The target is the transcriptional regulator WhiB from Actinomycetota, possibly a single domain of it.

Target sequence: MAALPDDSWEHKAACRGPQSQVFFPPPRFERKDEKLSREGRAKAICGQCSVIKDCLSYALDIREPHGIWGGANEAERRQVLLTRDIQAAS

Starting nanobody, numbered sequentially along the chain: QVQLVESGGGLVQVGGSLRLSCVVSGSISSNFGIGWYRQAPGKRREMVADILVFDYTLYAGSVKGRFTISRDNAKKTSYLQMNNVKPEDTGVYYCRLLDDDDYWGQGTQVTVSS

Predicted starting complex, target first:
Amino acid sequence: MAALPDDSWEHKAACRGPQSQVFFPPPRFERKDEKLSREGRAKAICGQCSVIKDCLSYALDIREPHGIWGGANEAERRQVLLTRDIQAAS
Amino acid sequence: QVQLVESGGGLVQVGGSLRLSCVVSGSISSNFGIGWYRQAPGKRREMVADILVFDYTLYAGSVKGRFTISRDNAKKTSYLQMNNVKPEDTGVYYCRLLDDDDYWGQGTQVTVSS
């Protein structure tokens, strides 16, 4: 979604379809039930994606702060990165 | 709203095995990542293992190779298989959702004895 240097998986990604907006928070206040519903729809699309692991790995490698990538939201990716950083330092 | 309940704790001998469970219930429309943490007496709560919805897993160095995290999305349950347990593994084990809300279970006690 953001970077250009490795695009072989990007053209196969299910999230490039007409529902691409569900992967990002809207520019307005979002109630918790709206967020859960939107993220549920995005994660369901990711679950059917043939390149889901590539998408997640890319987002983690570039430390993408926004949206749902590879079935993981912003908070999930932040927790994963924190753990990886601790392991790298030890 | 959302509740997490840990179970499976108890007394286990050094070198033994124990399996913990974390059941997520309540008004939740999708599966989320699950983290397991533990807290020994007098120490801060520490990460043990994380699992994302599509089986991406991470482990603390102190448990890697001995503990295995897994999940059953249909049951909204995460499992922590603890093998070759050591006295250092004694503590209260908690699960939590890896999302914007800070949902934690009440914890389950694991005690490793010789």
């Amino acid at each position: 979604m953001a970077a250009l240097p490795d695009d072989s998986w990007e053209h196969k990604a299910a999230c490039r379809g007409p529902q691409s907006q569900v992967f990002f928070p809207p520019p307005r206040f979002e109630r918790k039930d709206e967020k859960l519903s939107r993220e549920g729809r995005a994660k369901a699309i990711c679950g059917q994606c043939s390149v889901i692991k590539d998408c997640l790995s890319y987002a983690l490698d570039i430390r993408e702060p926004h949206g749902i990538w590879g079935g993981a939201n912003e908070a999930e990716r932040r927790q994963v990165l924190l753990t990886r950083d601790i392991q790298a330092a030890s | 709203q959302v509740q997490l309940v840990e179970s499976g704790g108890g007394l286990v001998q050094v070198g033994g095995s124990l399996r913990l469970s974390c059941v997520v219930s309540g008004s939740i429309s999708s599966n989320f990542g699950i983290g397991w943490y533990r807290q020994a007496p007098g120490k801060r709560r520490e990460m043990v293992a994380d699992i994302l919805v599509f089986d991406y897993t991470l482990y603390a160095g102190s448990v890697k190779g001995r503990f295995t995290i897994s999940r059953d999305n249909a049951k909204k349950t995460s499992y922590l298989q603890m093998n070759n347990v050591k006295p250092e593994d004694t503590g209260v084990y908690y699960c939590r959702l890896l999302d914007d809300d800070d949902y934690w279970g009440q914890g389950t006690q694991v005690t490793v004895s010789s």

All structures and binding outcomes here come from computational prediction, not measurement.

The first candidate puts tyrosine in place of Phe32, isoleucine in place of Gly33 and phenylalanine in place of Leu52, and predicted affinity turns out lower. Originally, Phe32 rests on the target's Leu36, the Gly33 backbone hydrogen-bonds to its Glu76, and Leu52 lies against its Glu76 and Val80. The candidate has no reliable pose, so crowding by the larger side chains is only a guess. The starting sequence remains the working design.

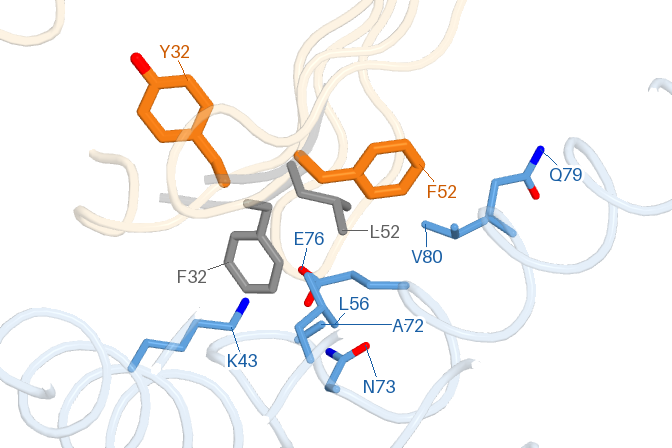
Phenylalanine at binder position 52 and tyrosine at 32 near the target's Lys43, Glu76 and Val80, with old side chains gray, new ones orange and target residues blue. Throughout, dashed lines are the polar contacts of just the one model drawn; some don't hold up in repeat predictions, and the text doesn't count them.

Proline in place of Ser29, isoleucine in place of Leu58 and tyrosine in place of Asp101: modelled binding improves over the working design. Pro29 gains contact with the target's Gly40, while Ile58 keeps Thr83 but lets go of Val80 and Arg84. Tyr101 trades a salt bridge to the target's Lys32 for packing against Lys32 and Lys35 and a hydrogen bond to the Glu30 backbone. Lysine's long hydrocarbon stem suits an aromatic ring, which may explain the gain. All three substitutions carry forward.

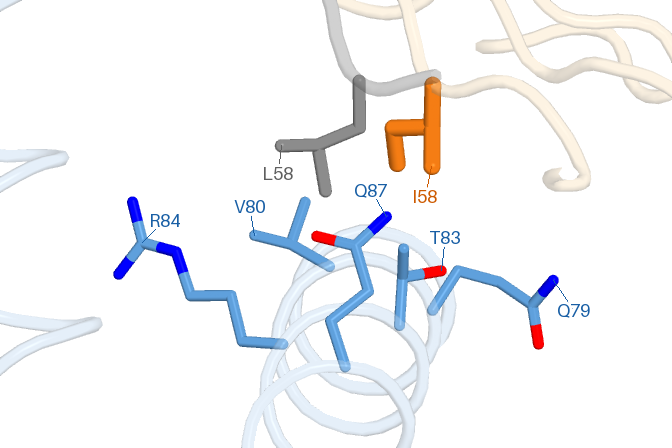
Isoleucine in place of binder Leu58, beside the target's Val80, Thr83 and Arg84.

Serine in place of Phe32 with tyrosine in place of Asp55 is worth a look, because it leaves predicted binding about where it was. Ser32 gives up the ring's packing on the target's Leu36, Glu39, Gly40 and Lys43. Tyr55 reaches the target's Ile52, Lys53 and Leu56, where aspartate had no steady partner. Loss and gain may cancel, and neither substitution is kept.

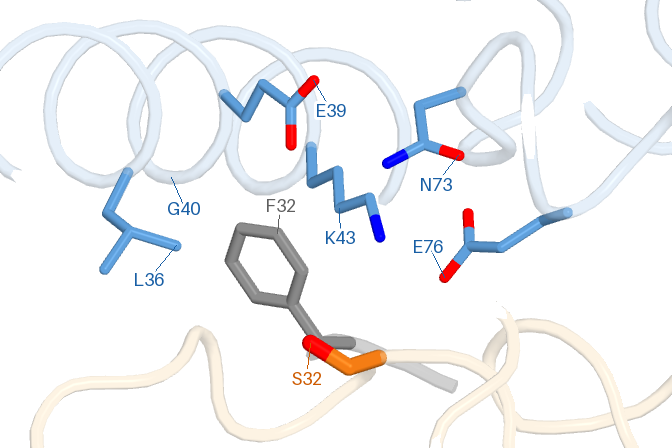
Serine in place of binder Phe32, with the target's Leu36, Glu39, Gly40 and Lys43.

The predicted verdict on serine in place of Phe32, now with isoleucine in place of Leu98: improved. Ile98 stays on the target's Glu76 and adds Ala75, though the backbone hydrogen bond to Asn73 is absent here. Ser32 again makes little contact, but the binder's Pro29 now covers the target's Leu36, Glu39 and Lys43, apparently taking over from the ring. Both substitutions join the working design.

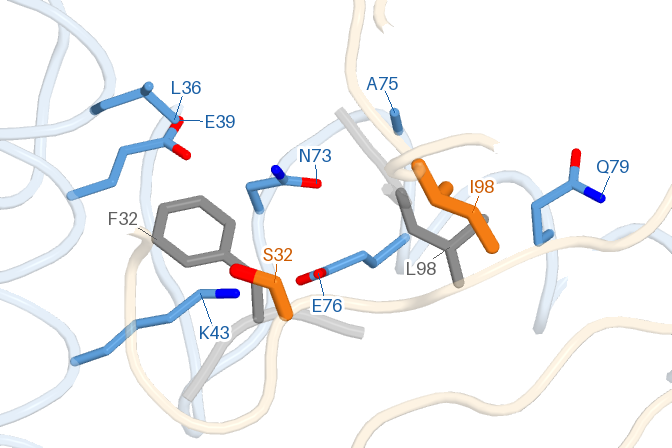
Serine at binder position 32 and isoleucine at 98, among the target's Leu36, Lys43, Ala75 and Glu76.

With tyrosine in place of Ser30 and tryptophan in place of Tyr101, computed affinity is essentially unchanged. Position 30 only grazes the target either way. Trp101 packs against the target's Phe29 and Lys32 but loses the bond to its Glu30 backbone, suggesting that another large aromatic can serve here. The working design stands.

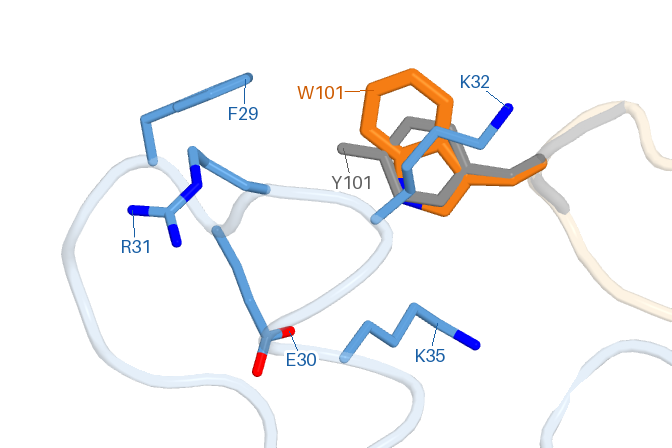
Tryptophan in place of binder Tyr101, by the target's Phe29, Glu30 and Lys32.

Tyrosine in place of Gly33 and isoleucine in place of Phe54: predicted binding deteriorates sharply. Gly33 had bonded to the target's Glu76, and Phe54 had covered its Ile52, Lys53 and Leu56. No dependable pose emerges, as happened with the earlier side chain at 33, hinting that this spot has little room. Both are dropped.

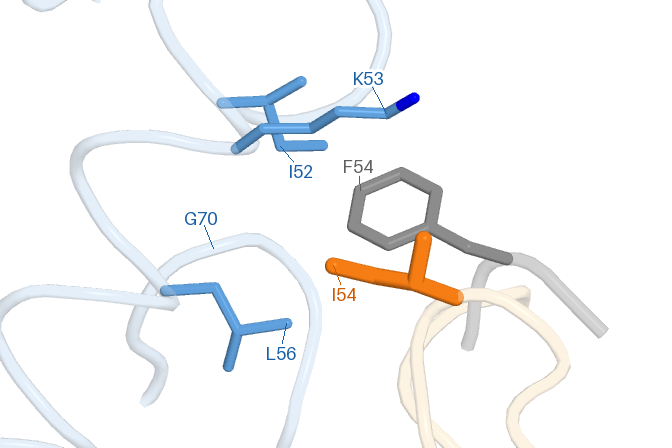
Isoleucine in place of binder Phe54, overlaid on the earlier pose near the target's Ile52, Lys53 and Leu56.

Valine in place of Pro29 with serine in place of Val53 merits attention, as it improves modelled binding. Val29 retains only a faint touch on the target's Leu36. Where Val53 merely brushed the surface, Ser53 hydrogen-bonds to the target's Lys43 and Gly71 backbone, and neighbouring Phe54 shifts onto the target's Cys46 and Gly47. A small hydroxyl seems well matched to these polar groups. Both substitutions are kept.

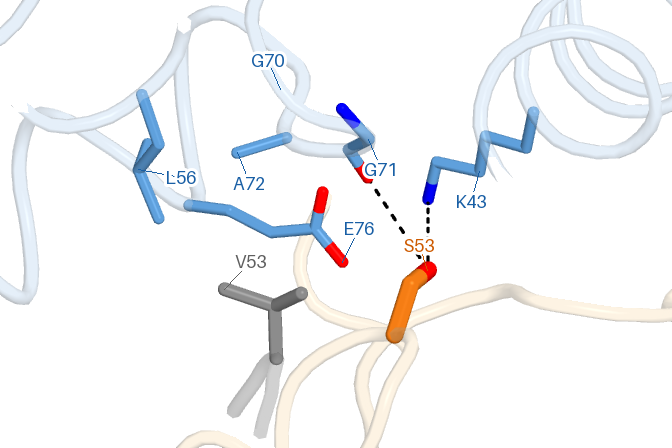
Serine in place of binder Val53, next to the target's Lys43 and Gly71.

For arginine in place of Ser53 and aspartate in place of Tyr103, the predicted verdict is much worse. The pair removes the serine's hydrogen bonds and the ring that lay on the target's Lys32 and Leu36. With no trustworthy pose the cause is uncertain, though a long cation beside the target's Lys43 is plausibly unwelcome. Neither is kept.

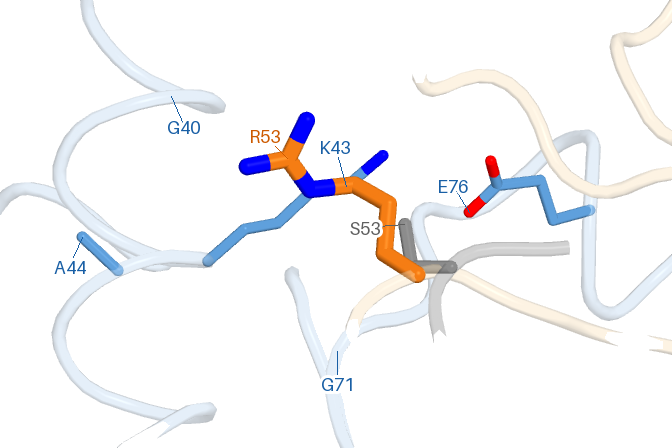
Arginine in place of binder Ser53, with the target's Lys43, Gly71 and Glu76.

Predicted affinity with leucine in place of Tyr56 and glutamine in place of Tyr101 turns out far lower. Leu56 still meets the target's own Leu56 but loses its Val80 and the hydrogen bond to its Arg84. Gln101 scarcely reaches the target's Lys32, whereas tyrosine spanned Glu30 to Lys35. Both rings appear useful, and both stay.

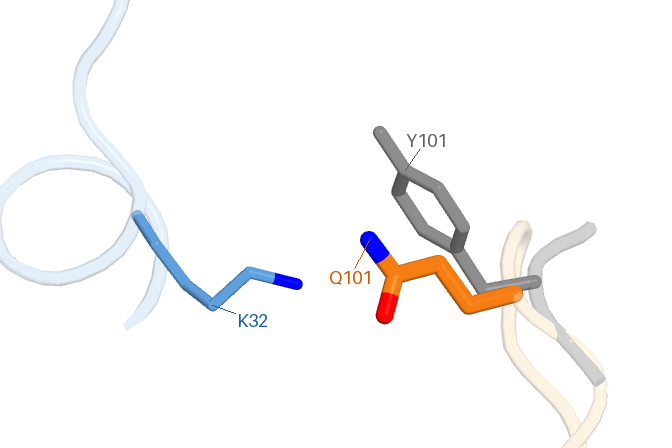
Glutamine in place of binder Tyr101 near the target's Lys32, with the old binder overlaid on the new pose.

Glutamate in place of Asp50 and proline in place of Leu97: computed binding falls steeply. Glu50 preserves the hydrogen bond to the target's Gln79, and Leu97 had little contact to lose. Elsewhere, however, the binder's Tyr37, Ser53 and Ile98 lose hydrogen bonds. Proline may distort the base of CDR3, or the longer acid may displace its neighbours. The pair is discarded.

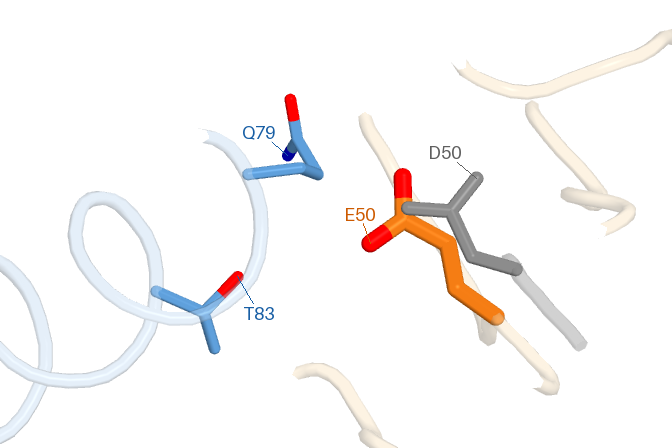
Glutamate in place of binder Asp50, beside the target's Gln79 and Thr83.

Valine in place of Asn31 with tyrosine in place of Asp55 deserves a look, because it strengthens predicted binding. Val31 exchanges a backbone hydrogen bond to the target's Lys43 for packing on that residue, which the binder's Phe54 now also touches. Tyr55 adds contact with the target's Lys53 and Leu56. Broader nonpolar coverage is a likely reason, though Tyr55 brought no net gain in its earlier pairing. Both enter the working design.

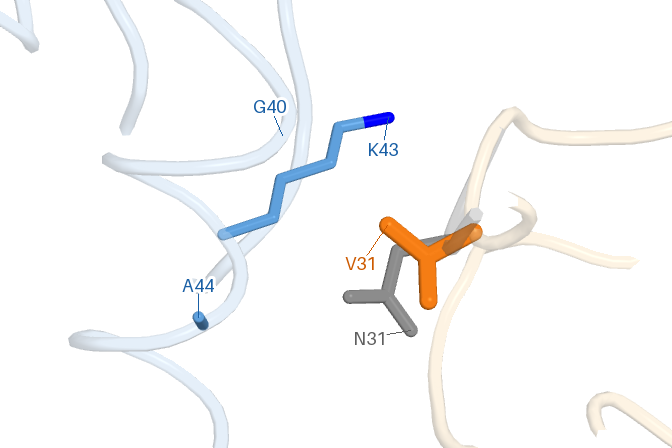
Valine in place of binder Asn31, near the target's Gly40, Lys43 and Ala44.

The modelled verdict on tyrosine in place of Gly33 and phenylalanine in place of Tyr56: greatly worsened. Phenylalanine lacks the hydroxyl that can bond to the target's Arg84, but no credible pose forms, and the recurring bulk at 33 could account for that alone. The working design is unchanged.

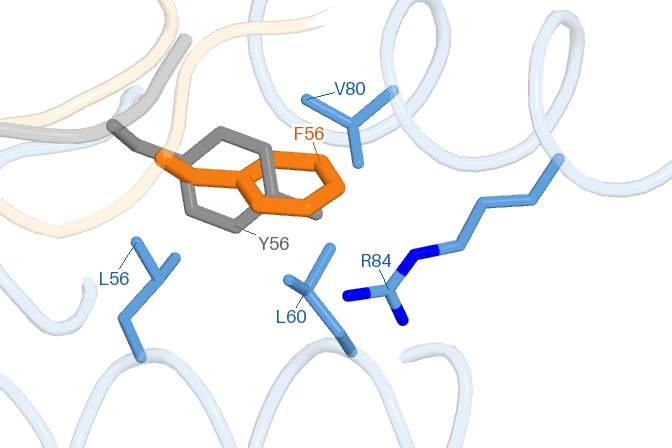
Phenylalanine in place of binder Tyr56, overlaid on the earlier pose by the target's Leu56, Val80 and Arg84.

After tyrosine in place of Ser53 and glutamate in place of Tyr101, expected affinity is lower. Tyr53 finds no stable partner, forfeiting the bonds to the target's Lys43 and Gly71. Glu101 hardly touches the target's Lys32, so opposite charge seems a poor replacement for ring packing. Neither carries forward.

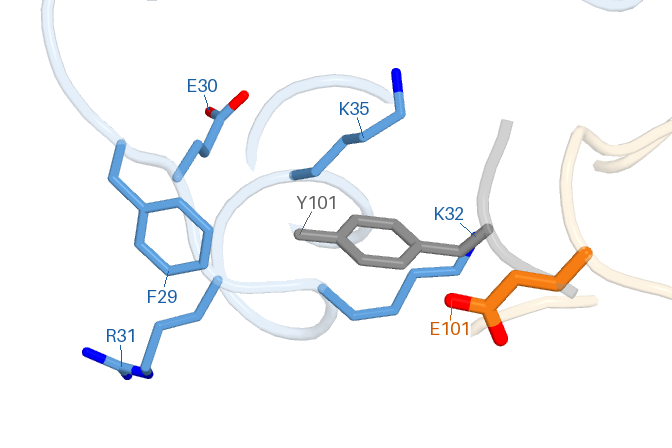
Glutamate in place of binder Tyr101, with the target's Glu30, Arg31, Lys32 and Lys35.

Leucine in place of Ile28, lysine in place of Asp100 and phenylalanine in place of Tyr103: predicted binding weakens. Position 28 stays peripheral, and Phe103 keeps its hold on the target's Lys32 and Leu36. Lys100 loses the salt bridge to the target's Arg78 and lies against its Lys35, making the charge reversal the likeliest cause. All three are set aside.

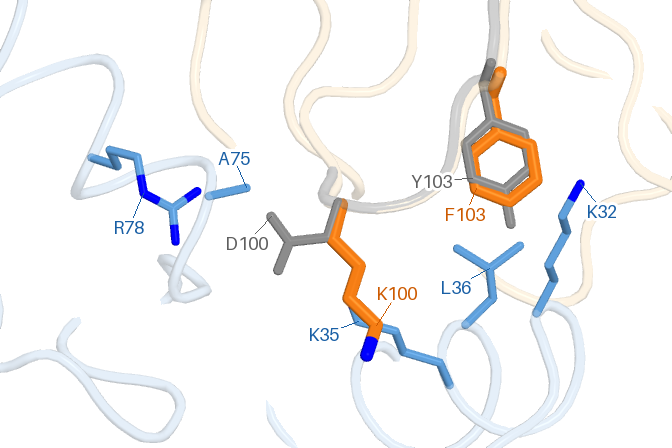
Phenylalanine at binder position 103 and lysine at 100, near the target's Lys32, Lys35, Leu36 and Arg78.

Alanine in place of Ser53 with arginine in place of Tyr56 is worth examining, because it badly impairs computed binding. Ala53 has no hydroxyl to offer the target's Lys43 and Gly71. Arg56 only skims the target's Leu56 and Val80, loses the bond to its Arg84, and may be repelled by that residue. Both are rejected.

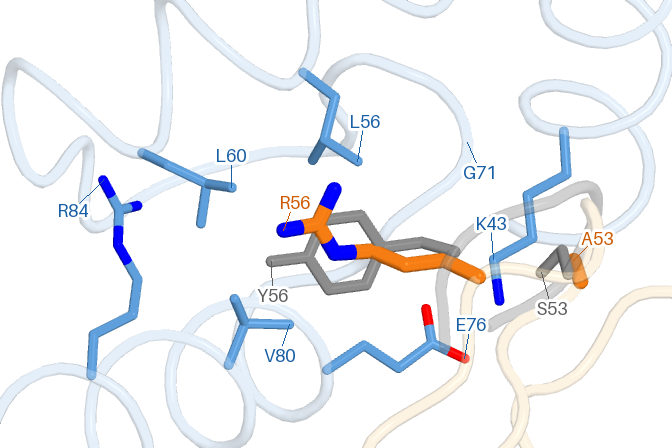
Arginine at binder position 56 and alanine at 53, with the target's Lys43, Leu56, Gly71 and Arg84.

The predicted verdict on phenylalanine in place of Asp50, isoleucine in place of Leu52 and leucine in place of Tyr103: much worse. Ile52 reproduces leucine's contacts. Phe50 touches the target's Gln79 without hydrogen-bonding to it, and Leu103 no longer holds the target's Lys32 and Leu36. Bonds from the binder's Ser53 to Lys43 and Asp99 to Lys35 also vanish, so the cost may be shared. None is kept.

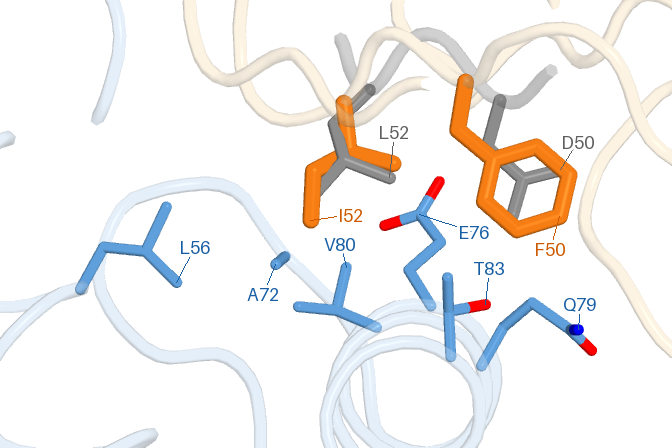
Isoleucine at binder position 52 and phenylalanine at 50, by the target's Glu76, Gln79 and Val80.

With phenylalanine in place of Tyr59 and methionine in place of Leu97, modelled affinity comes out about the same. Position 59 bonds to the target's Gln87 through its backbone, which needs no hydroxyl, and Met97 is as marginal as leucine at the target's Leu36. The working design stays.

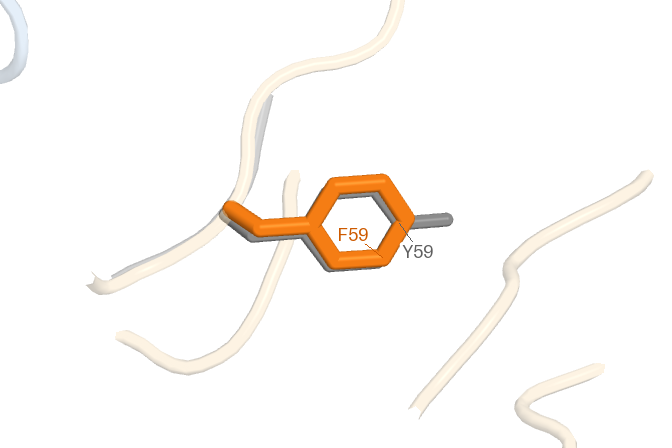
Phenylalanine in place of binder Tyr59, with no target residue near enough to draw.

Methionine in place of Ile28 and glutamate in place of Phe54: predicted binding declines. Met28 gains the target's Gly40, but Glu54 abandons the ring's contacts with its Lys43, Gly47, Ile52 and Gly71, and the adjacent Ser53 and Tyr55 lose contacts too. A carboxylate probably suits this largely nonpolar patch poorly. Both are dropped.

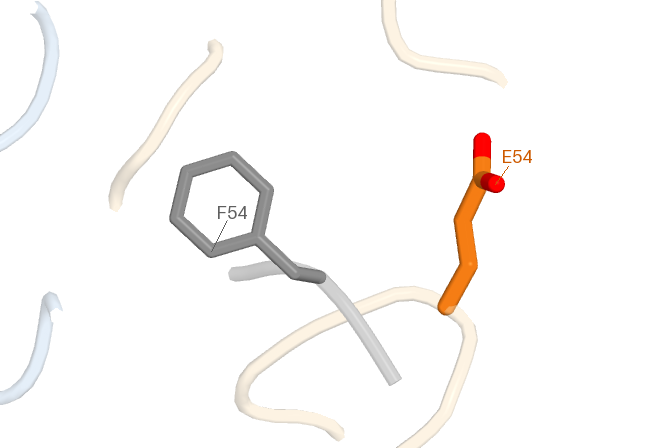
Glutamate in place of binder Phe54, with the old binder overlaid on the new pose and no target residue within drawing range.

Serine in place of Gly33 with glycine in place of Ser53 is of interest, because it sharply reduces predicted binding. No convincing pose results. Even a small side chain at 33 may disturb the approach to the target's Glu76, but losing the serine's bonds to its Lys43 and Gly71 could matter as much. Neither is adopted.

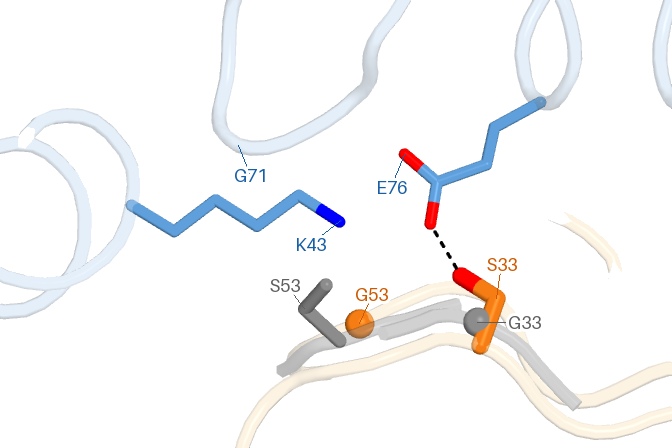
Glycine at binder position 53 and serine at 33, with the target's Lys43, Gly71 and Glu76.

The best design overall carries Val29, Val31, Ser32, Ser53, Tyr55, Ile58, Ile98 and Tyr101. It is predicted to bind far better than the start, with a confidently modelled interface.

Final sequence: QVQLVESGGGLVQVGGSLRLSCVVSGSIVSVSGIGWYRQAPGKRREMVADILSFYYTIYAGSVKGRFTISRDNAKKTSYLQMNNVKPEDTGVYYCRLIDDYDYWGQGTQVTVSS

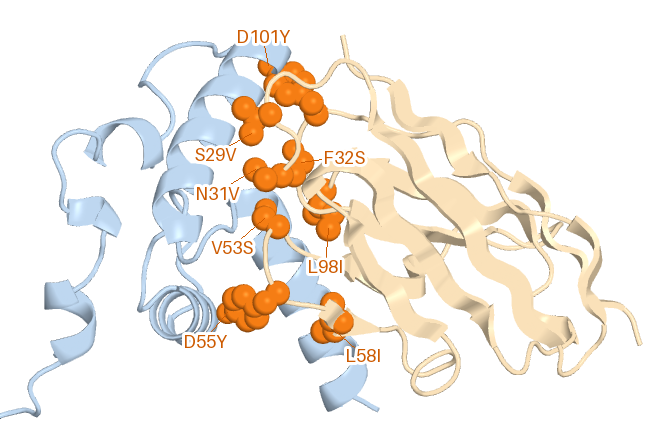
The whole final complex, target pale blue and binder pale orange, with side chains that differ from the start as orange spheres.

Since substitutions always came in groups, individual preferences are inferences. In CDR2, the predictions favor a small hydroxyl at 53 for the target's Lys43 and Gly71, followed by aromatic rings: Phe54 over the target's Gly47 and Ile52, Tyr55 on its Lys53 and Leu56, and Tyr56 reaching its Val80 and Arg84. Asp50 supplies a short polar link to the target's Gln79, while aliphatic residues at 31, 52, 58 and 98 cover its Lys43, Glu76, Val80 and Thr83.

In CDR3, they favor aromatics at 101 and 103 against the target's stretch from Glu30 to Leu36, with Asp99 and Asp100 pairing with its Lys35 and Arg78. They argue against any side chain on Gly33, replacing Ser53, enlarging Asp50, proline at 97, positive charge at 56 or 100, and trading the rings at 54, 56, 101 or 103 for non-aromatic side chains.